Designing a nanobody against a Crossiella acyl carrier protein

The target was an acyl carrier protein from Crossiella, possibly just one domain of the full protein. Proteins of this family carry growing acyl chains between biosynthetic enzymes.

Target sequence: MNESGSRVSKSVAEAGREALGADAPMAGANFFELGGDSLAAAKMADGLSTDLGVEVPAELIFDADDLQDLAAKLEARLNEPEGLSAEPRKR

The binder was a nanobody of 119 residues, with this starting sequence: QVQLVESGGGLVQAGGTLKLSCAASGSSFGFILMAWYRQAPGKQRELVASINALGRTNYADSVKGRFTISKDNAENTLYLRMNSLKPEDTAVYYCKARELGPPGDEDYWGQGTQVTVSS

Backbone model:
Amino acid sequence: MNESGSRVSKSVAEAGREALGADAPMAGANFFELGGDSLAAAKMADGLSTDLGVEVPAELIFDADDLQDLAAKLEARLNEPEGLSAEPRKR
Amino acid sequence: QVQLVESGGGLVQAGGTLKLSCAASGSSFGFILMAWYRQAPGKQRELVASINALGRTNYADSVKGRFTISKDNAENTLYLRMNSLKPEDTAVYYCKARELGPPGDEDYWGQGTQVTVSS
Repeated sequence: MNESGSRVSKSVAEAGREALGADAPMAGANFFELGGDSLAAAKMADGLSTDLGVEVPAELIFDADDLQDLAAKLEARLNEPEGLSAEPRKR
Repeated sequence: QVQLVESGGGLVQAGGTLKLSCAASGSSFGFILMAWYRQAPGKQRELVASINALGRTNYADSVKGRFTISKDNAENTLYLRMNSLKPEDTAVYYCKARELGPPGDEDYWGQGTQVTVSS
């Protein structure tokens, strides 16, 4: 199934609801503006990590413009194509 | 911290089969990507196969239909099953893992395991 984008967005929305309370908006407010603190960020990061099967650092949550931006950044990094070059793209 | 250890390489006759393993330690969750690369003498290192956290796989054209990448999340181990081996598959095979991080992702590499395919 070709649903990777909706899977990540769904995970962010759910983790956001669990960490910040029901109806946290996906757009227009960053994590701190939504009332988030370090405990909430750790809780959200843990929920995302468990659901996506990767380690999501809380810093990504702090650095996102809003939850929609977080979802877009995670989607891009999870689906980044691996190259065929002789050198790895990063060290 | 994160450590990757390859095993399963060796000498095999053309047409043979090998299964490479890469045991990962030092991460409490999975990686966003794991991959096998290979480097033959005098050649540039090339991607052989990859698998991401969402289960999406990619293969180099030269190995499609012969090699299978897989991952055991419970044992944090990456595999490469190589069938119908040819002398041109001779190379050092490297395991790679990518961890999601700030500001950028972090790549880890194993030390490599030699695969030699004789005619």

The site combined hydrophobic target residues (V54, P57, L60 and L78) with charged ones (E55, E59 and R77) and the beginning of the C-terminal tail, including E80 and E82. Residues are numbered sequentially along each chain, so the nanobody's numbers follow no antibody scheme. The structures and binding effects described here, however plausible, were all predicted and not measured.

In the starting model, the binder's CDR1 lay against target residues S49 and G53 to E55, while CDR2 hydrogen-bonded to the target's L78 backbone through N52. CDR3 set L100 among the target's V56, P57, L60 and R77, and held R77 through G101 and D105. The target's E82 was surrounded by binder side chains, with salt bridges from K96 and R98, a hydrogen bond from Y37 and packing from L33, L47 and S50. Each variant was made from the best design so far and compared with it.

G30L, in CDR1, was predicted to impair binding. The glycine had formed a backbone-to-backbone hydrogen bond with the target's G53. With leucine, the nanobody could not be placed on the target with confidence, so there were no new contacts to examine. A close approach between backbones may be sensitive to the neighbouring side chains, but the cause remained uncertain. The mutation was dropped.

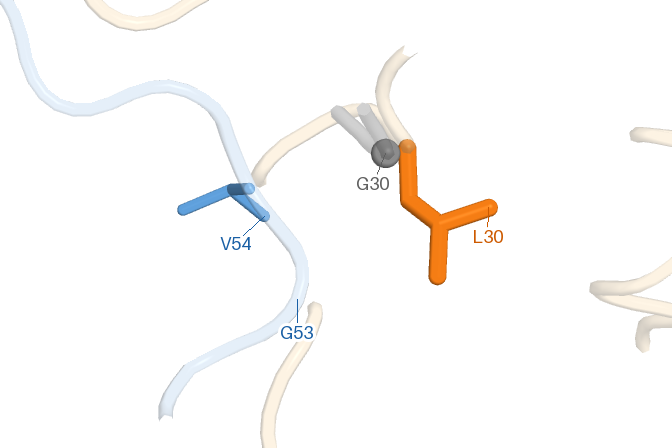
G30L beside target residues G53 and V54, with the old side chain in gray, the new one in orange and the target's residues in blue. Dashes in these pictures mark polar contacts in a single prediction; the text follows the consensus of the predictions, so the two can differ.

G30S also underperformed the starting design in silico, and again no reliable binding arrangement emerged to show what became of the bond to the target's G53. Serine is small and polar, so leucine's bulk alone was unlikely to explain both results. Glycine's backbone freedom may have helped this loop, and it stayed.

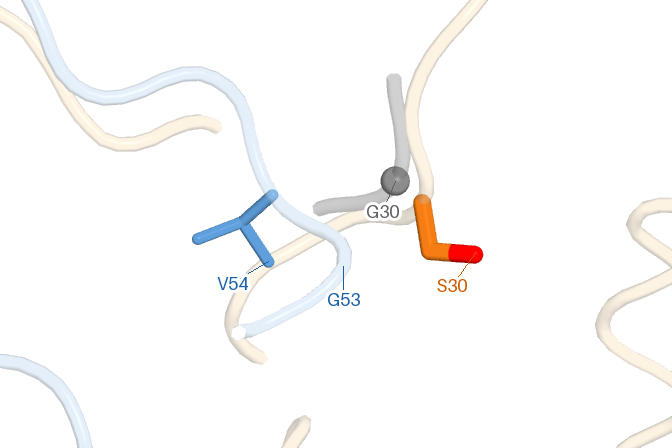
G30S beside target residues G53 and V54.

For I32V+L54G, the predicted effect was strongly negative. The binder's I32, in CDR1, had packed against the target's V54 and L78, while its L54, in CDR2, had only grazed the target's R7 and N79. The variant gave no dependable model of the complex. Both mutations removed hydrophobic surface, and the glycine may also have loosened CDR2, but their effects could not be separated. Neither was kept.

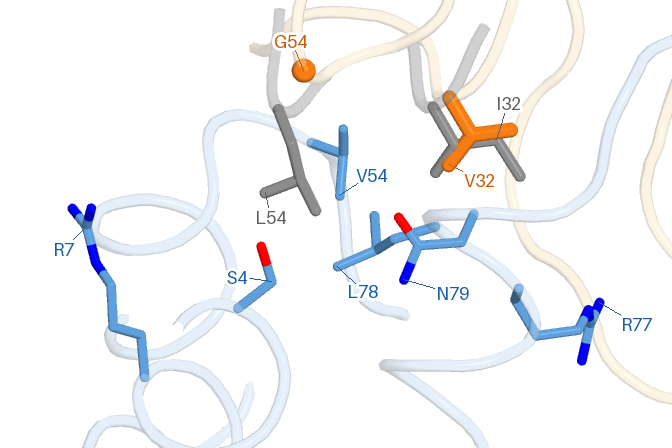
I32V+L54G with target residues S4, R7, V54, R77, L78 and N79.

R56N, in CDR2, left predicted binding essentially unchanged. The arginine had made marginal contact with the target's N79, and the asparagine formed a hydrogen bond to it. A bond at the edge of an interface often just replaces one to water, which may be why this one brought no benefit. The starting design remained the best design so far.

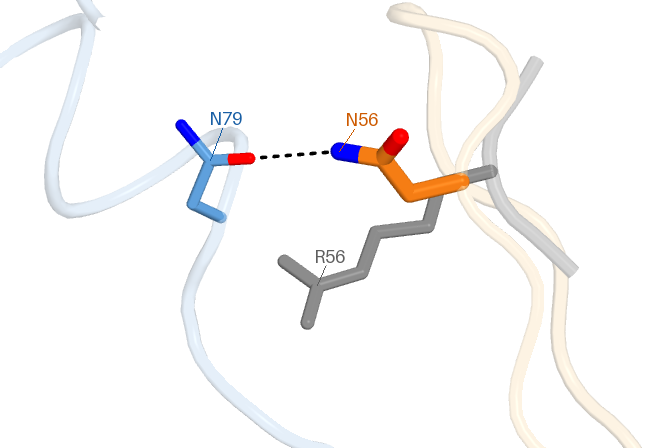
R56N beside target residue N79.

E99R, in CDR3, was predicted to boost binding. The original glutamate had sat close to the target's E55, placing two negative charges together. The arginine only brushed E55 in this model, so relief of the repulsion was a likelier explanation than any new attraction. This variant became the best design so far.

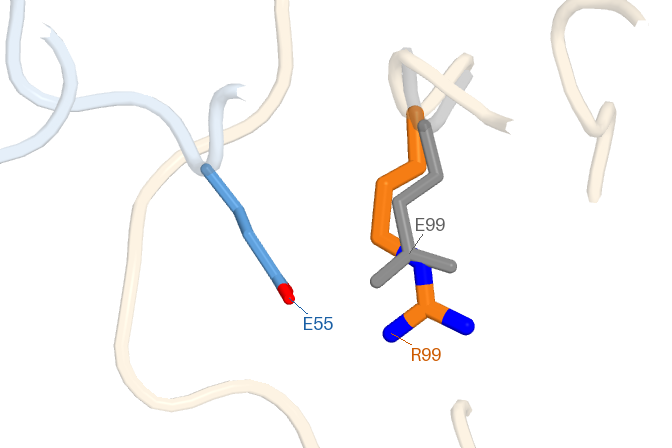
E99R beside target residue E55.

G30E+L100F performed about as well in silico as the E99R design. At binder position 30, glutamate preserved the backbone hydrogen bond with the target's G53, showing that a side chain could be accommodated there, at least in this pairing. In CDR3, phenylalanine retained the leucine's contacts with the target's V56, P57, L60 and R77 and extended to V54, L74 and L78. That broader packing may have offset a cost at position 30, or both mutations may have been neutral. The pair was not carried forward.

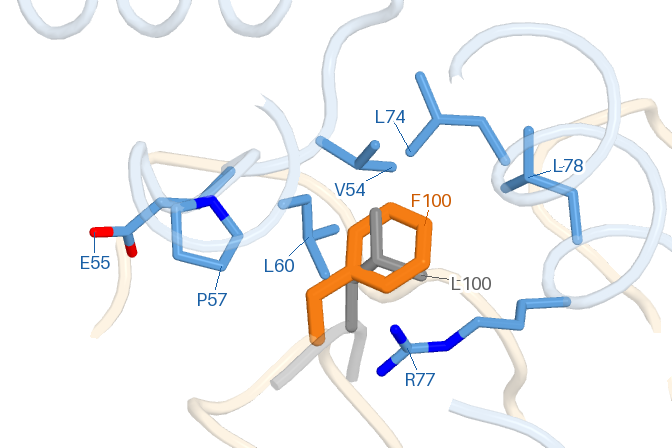
The L100F mutation of G30E+L100F, with target residues V54, E55, P57, L60, L74, R77 and L78.

R99S made no appreciable difference to predicted binding. The arginine's light touch on the target's E55 disappeared, and the serine had no persistent contact with the target. Since a neutral residue served about as well as a positive one, the earlier gain probably came mostly from removing the glutamate. R99 was retained.

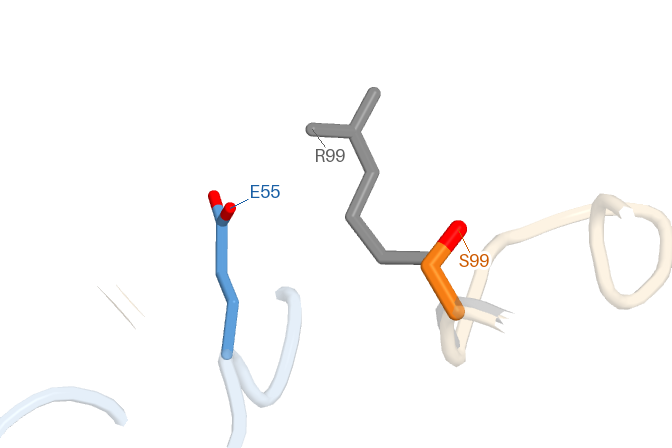
R99S beside target residue E55.

S50N, in CDR2, was predicted to destabilize the complex. The serine had packed against the target's E82, whereas the asparagine made no lasting contact. The nanobody also shifted on the target, and its framework residue L47 lost its packing against E82. The space around this glutamate may have been too tight for the larger side chain, and the serine was kept.

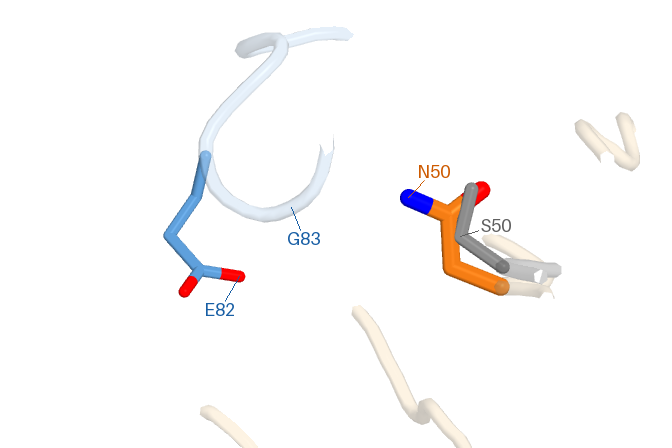
S50N with target residues E82 and G83.

I32A outperformed the best design so far in silico. The isoleucine had packed on the target's V54 and L78, and the alanine hardly reached them, but the surrounding contacts rearranged. In CDR2, A53 gained packing against the target's V54, and L54 against the target's R7 and V8. Meanwhile the binder's F29 lost contact with the target's G53, and L100 with the target's V56 and L60. The smaller side chain may have let CDR2 settle closer. The result also cast suspicion on L54G in the earlier pair, although valine at position 32 was never tested alone. I32A was carried forward with E99R.

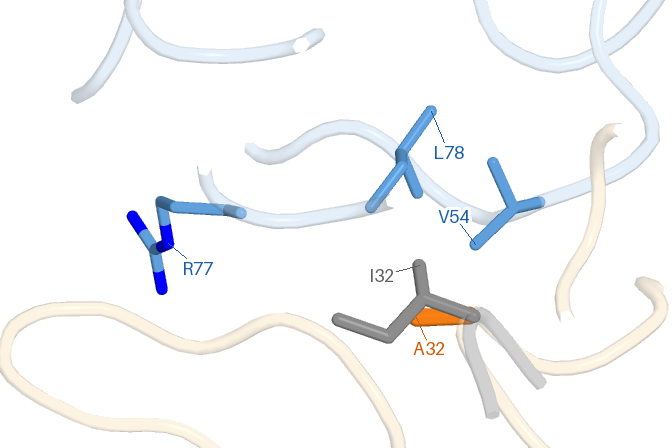
I32A with target residues V54, R77 and L78.

L100Q+D105F, both in CDR3, was predicted to diminish binding sharply. L100 had been packing on the target's V54, P57, R77 and L78, and D105 had formed a salt bridge with R77, though it also lay near the like-charged E80. No trustworthy placement was found for the variant. It put a polar amide where a hydrophobic patch had been covered and removed the arginine's charge partner, and either could have been costly. Both mutations were discarded.

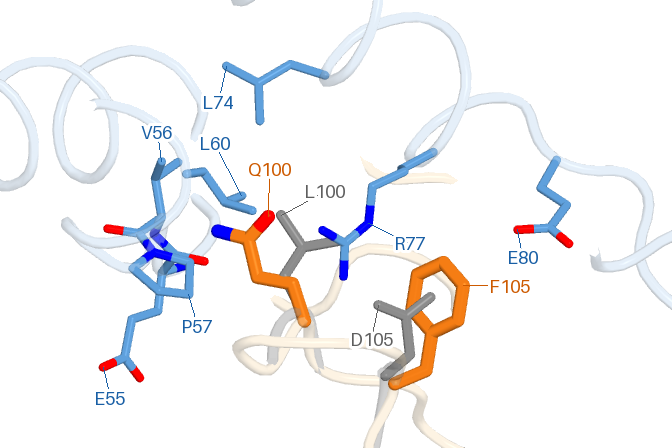
L100Q+D105F laid onto the earlier design's pose, with target residues E55, V56, P57, L60, L74, R77 and E80.

L54N+R98K underperformed by a wide margin in silico. At binder position 54, packing against the target's R7, V8 and L78 gave way to hydrogen bonds with R7 and N79. In CDR3, the salt bridge from R98 to the target's E82 dwindled to a faint contact from lysine, which has the same charge but a shorter reach. The binder also lost the hydrogen bond from N52 to the target's N79 and the packing of A53 on the target's V54. The new polar contacts apparently did not make up for these losses, though neither mutation could be singled out. The pair was dropped.

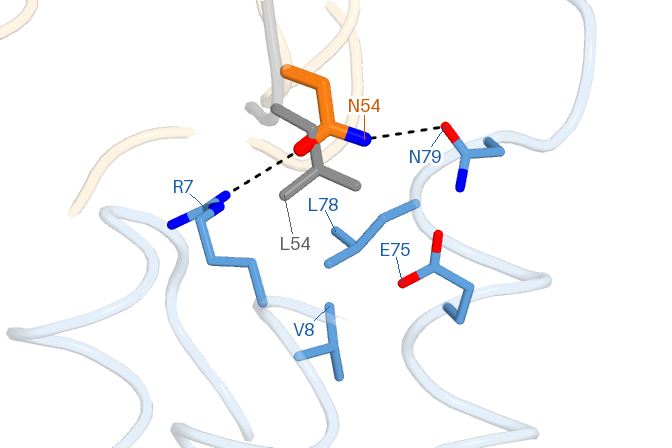
The L54N mutation of L54N+R98K, with target residues R7, V8, E75, L78 and N79.

The predicted effect of R56S+P102L was positive. Serine at binder position 56 gave up the arginine's packing on the target's N79. In CDR3, the proline had rested on the target's P57 and E59, while the leucine lay along the helix against E59, L60 and D63. Elsewhere, G30 gained a backbone hydrogen bond with the target's E55, R98 added a salt bridge to E80, and L100 recovered its contact with L60. A longer hydrophobic side chain and release from proline's fixed backbone offered a plausible explanation, but P102L was not tested alone. Both mutations joined the best design so far.

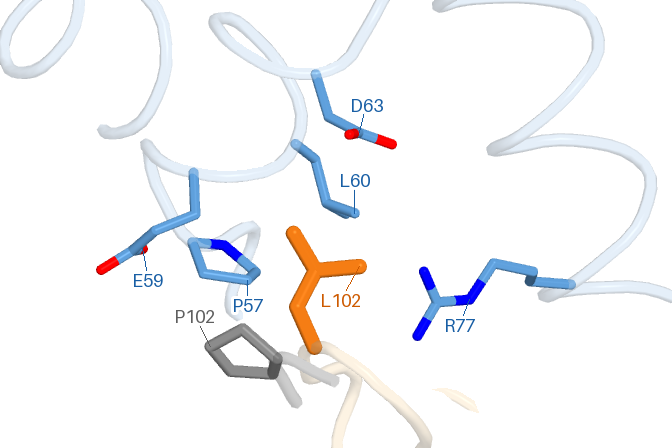
The P102L mutation of R56S+P102L, with target residues P57, E59, L60, D63 and R77.

G101I, in CDR3, was predicted to impair binding severely. The backbone hydrogen bond to the target's R77 survived, and the binder's P103 even gained packing on that arginine. However, L100 lost the target's L60, L102 lost D63, and G30 lost its backbone bond to E55. A bulky, branched residue probably reshaped the turn and displaced the leucines on either side. The glycine was retained.

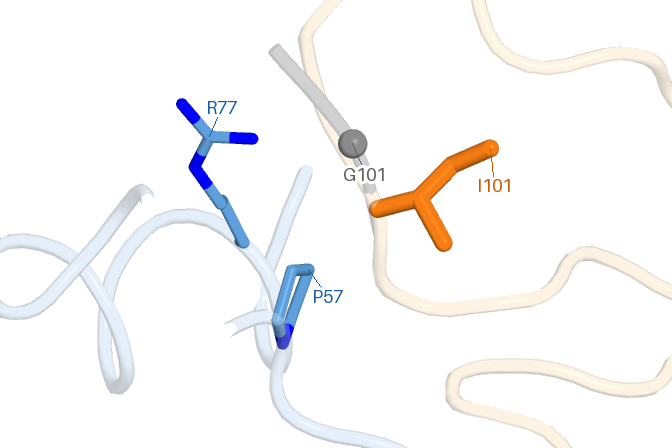
G101I with target residues P57 and R77.

L54I+L102F was predicted to diminish binding. Isoleucine at binder position 54 packed on the target's S4 instead of R7, V8 and L78, while phenylalanine at 102 touched the same E59, L60 and D63 as the leucine had. The bond from G30 to the target's E55 and the packing of L100 on the target's L60 were both lost. Both mutations preserved hydrophobic character, which suggested that shape mattered at one or both positions. Neither was adopted.

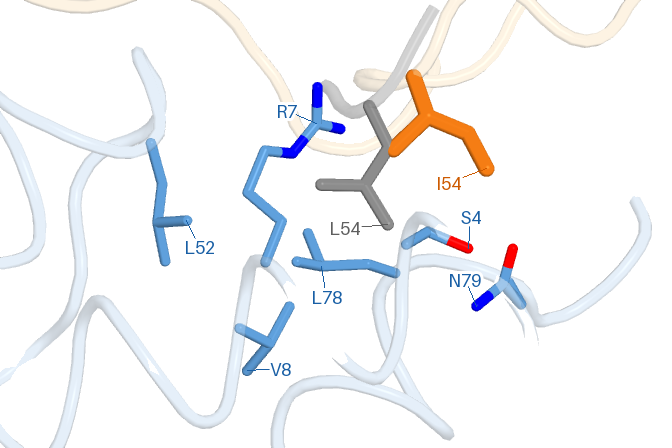
The L54I mutation of L54I+L102F, with target residues S4, R7, V8, L52, L78 and N79.

With N52T, in CDR2, the predicted effect was negative. The asparagine had hydrogen-bonded to both the target's L78 backbone and N79. Threonine made neither bond and scarcely touched L78, and the binder's L54 lost its contact with the target's V8. The shorter side chain probably could not replace an amide that both held the end of this helix and positioned CDR2. N52 stayed.

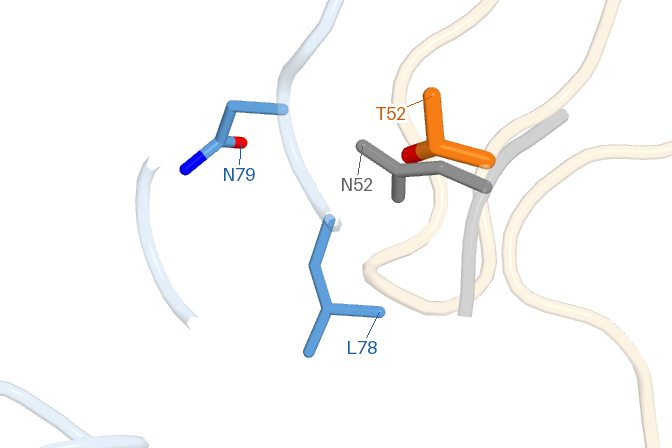
N52T with target residues L78 and N79.

S27G, in CDR1, was neutral in silico. The serine had only skimmed the target's E55, and the glycine made no consistent contact. The model also lost the packing of F29 on the target's V54, the backbone bond from G30 to the target's G53, and a salt bridge that R99 had by then formed with E55. The contacts did not explain why these losses cost so little. The mutation was not kept.

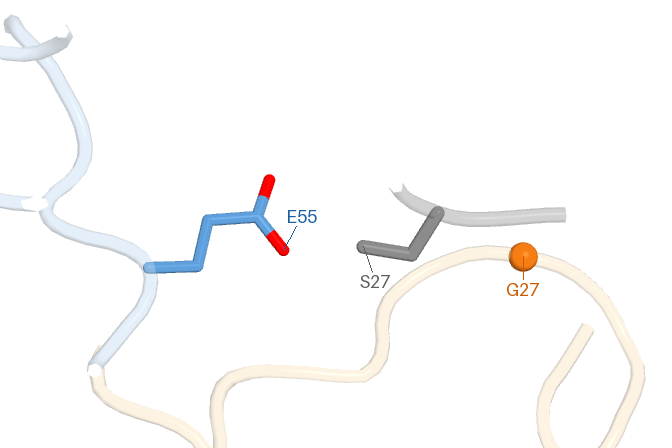
S27G beside target residue E55.

The best design overall was I32A+R56S+E99R+P102L. It far outperformed the starting design in silico, although its interface was predicted with only moderate confidence.

Final sequence: QVQLVESGGGLVQAGGTLKLSCAASGSSFGFALMAWYRQAPGKQRELVASINALGSTNYADSVKGRFTISKDNAENTLYLRMNSLKPEDTAVYYCKARRLGLPGDEDYWGQGTQVTVSS

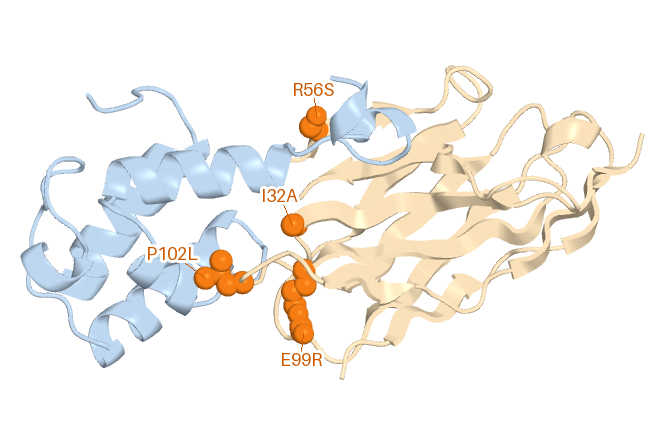
The whole final complex, with the target in pale blue, the binder in pale orange and the side chains that differ from the start as orange spheres.

Taken together, the predictions favored a binder that covered the target's hydrophobic patch while pairing with the charges around it. In CDR3, that meant a hydrophobic residue at 100 over the target's V54, P57, L60 and L78, a glycine at 101 bonded to R77, and leucine at 102 along the helix, with D105 as a charge partner for R77. The target's E82 was held by the binder's K96, R98 and Y37, with a small serine at 50 leaving it room. In CDR2, the models favored the amide of N52 and a leucine at 54 against the target's R7, V8 and L78. In CDR1, they favored alanine at 32 and glycine at 30, with F29 packed alongside. The evidence for binder positions 54, 98, 100, 102 and 105 came only from paired mutations and was less certain.

The predictions argued against a negative charge at binder position 99 facing the target's E55, against bulk at 101, against enlarging 50 and against shortening 52. Positions 27 and 56 appeared more tolerant. Extra contacts did not reliably improve predicted binding, and the favored designs were those whose side chains suited the local charge and seemed to let the neighbouring loops settle against the target.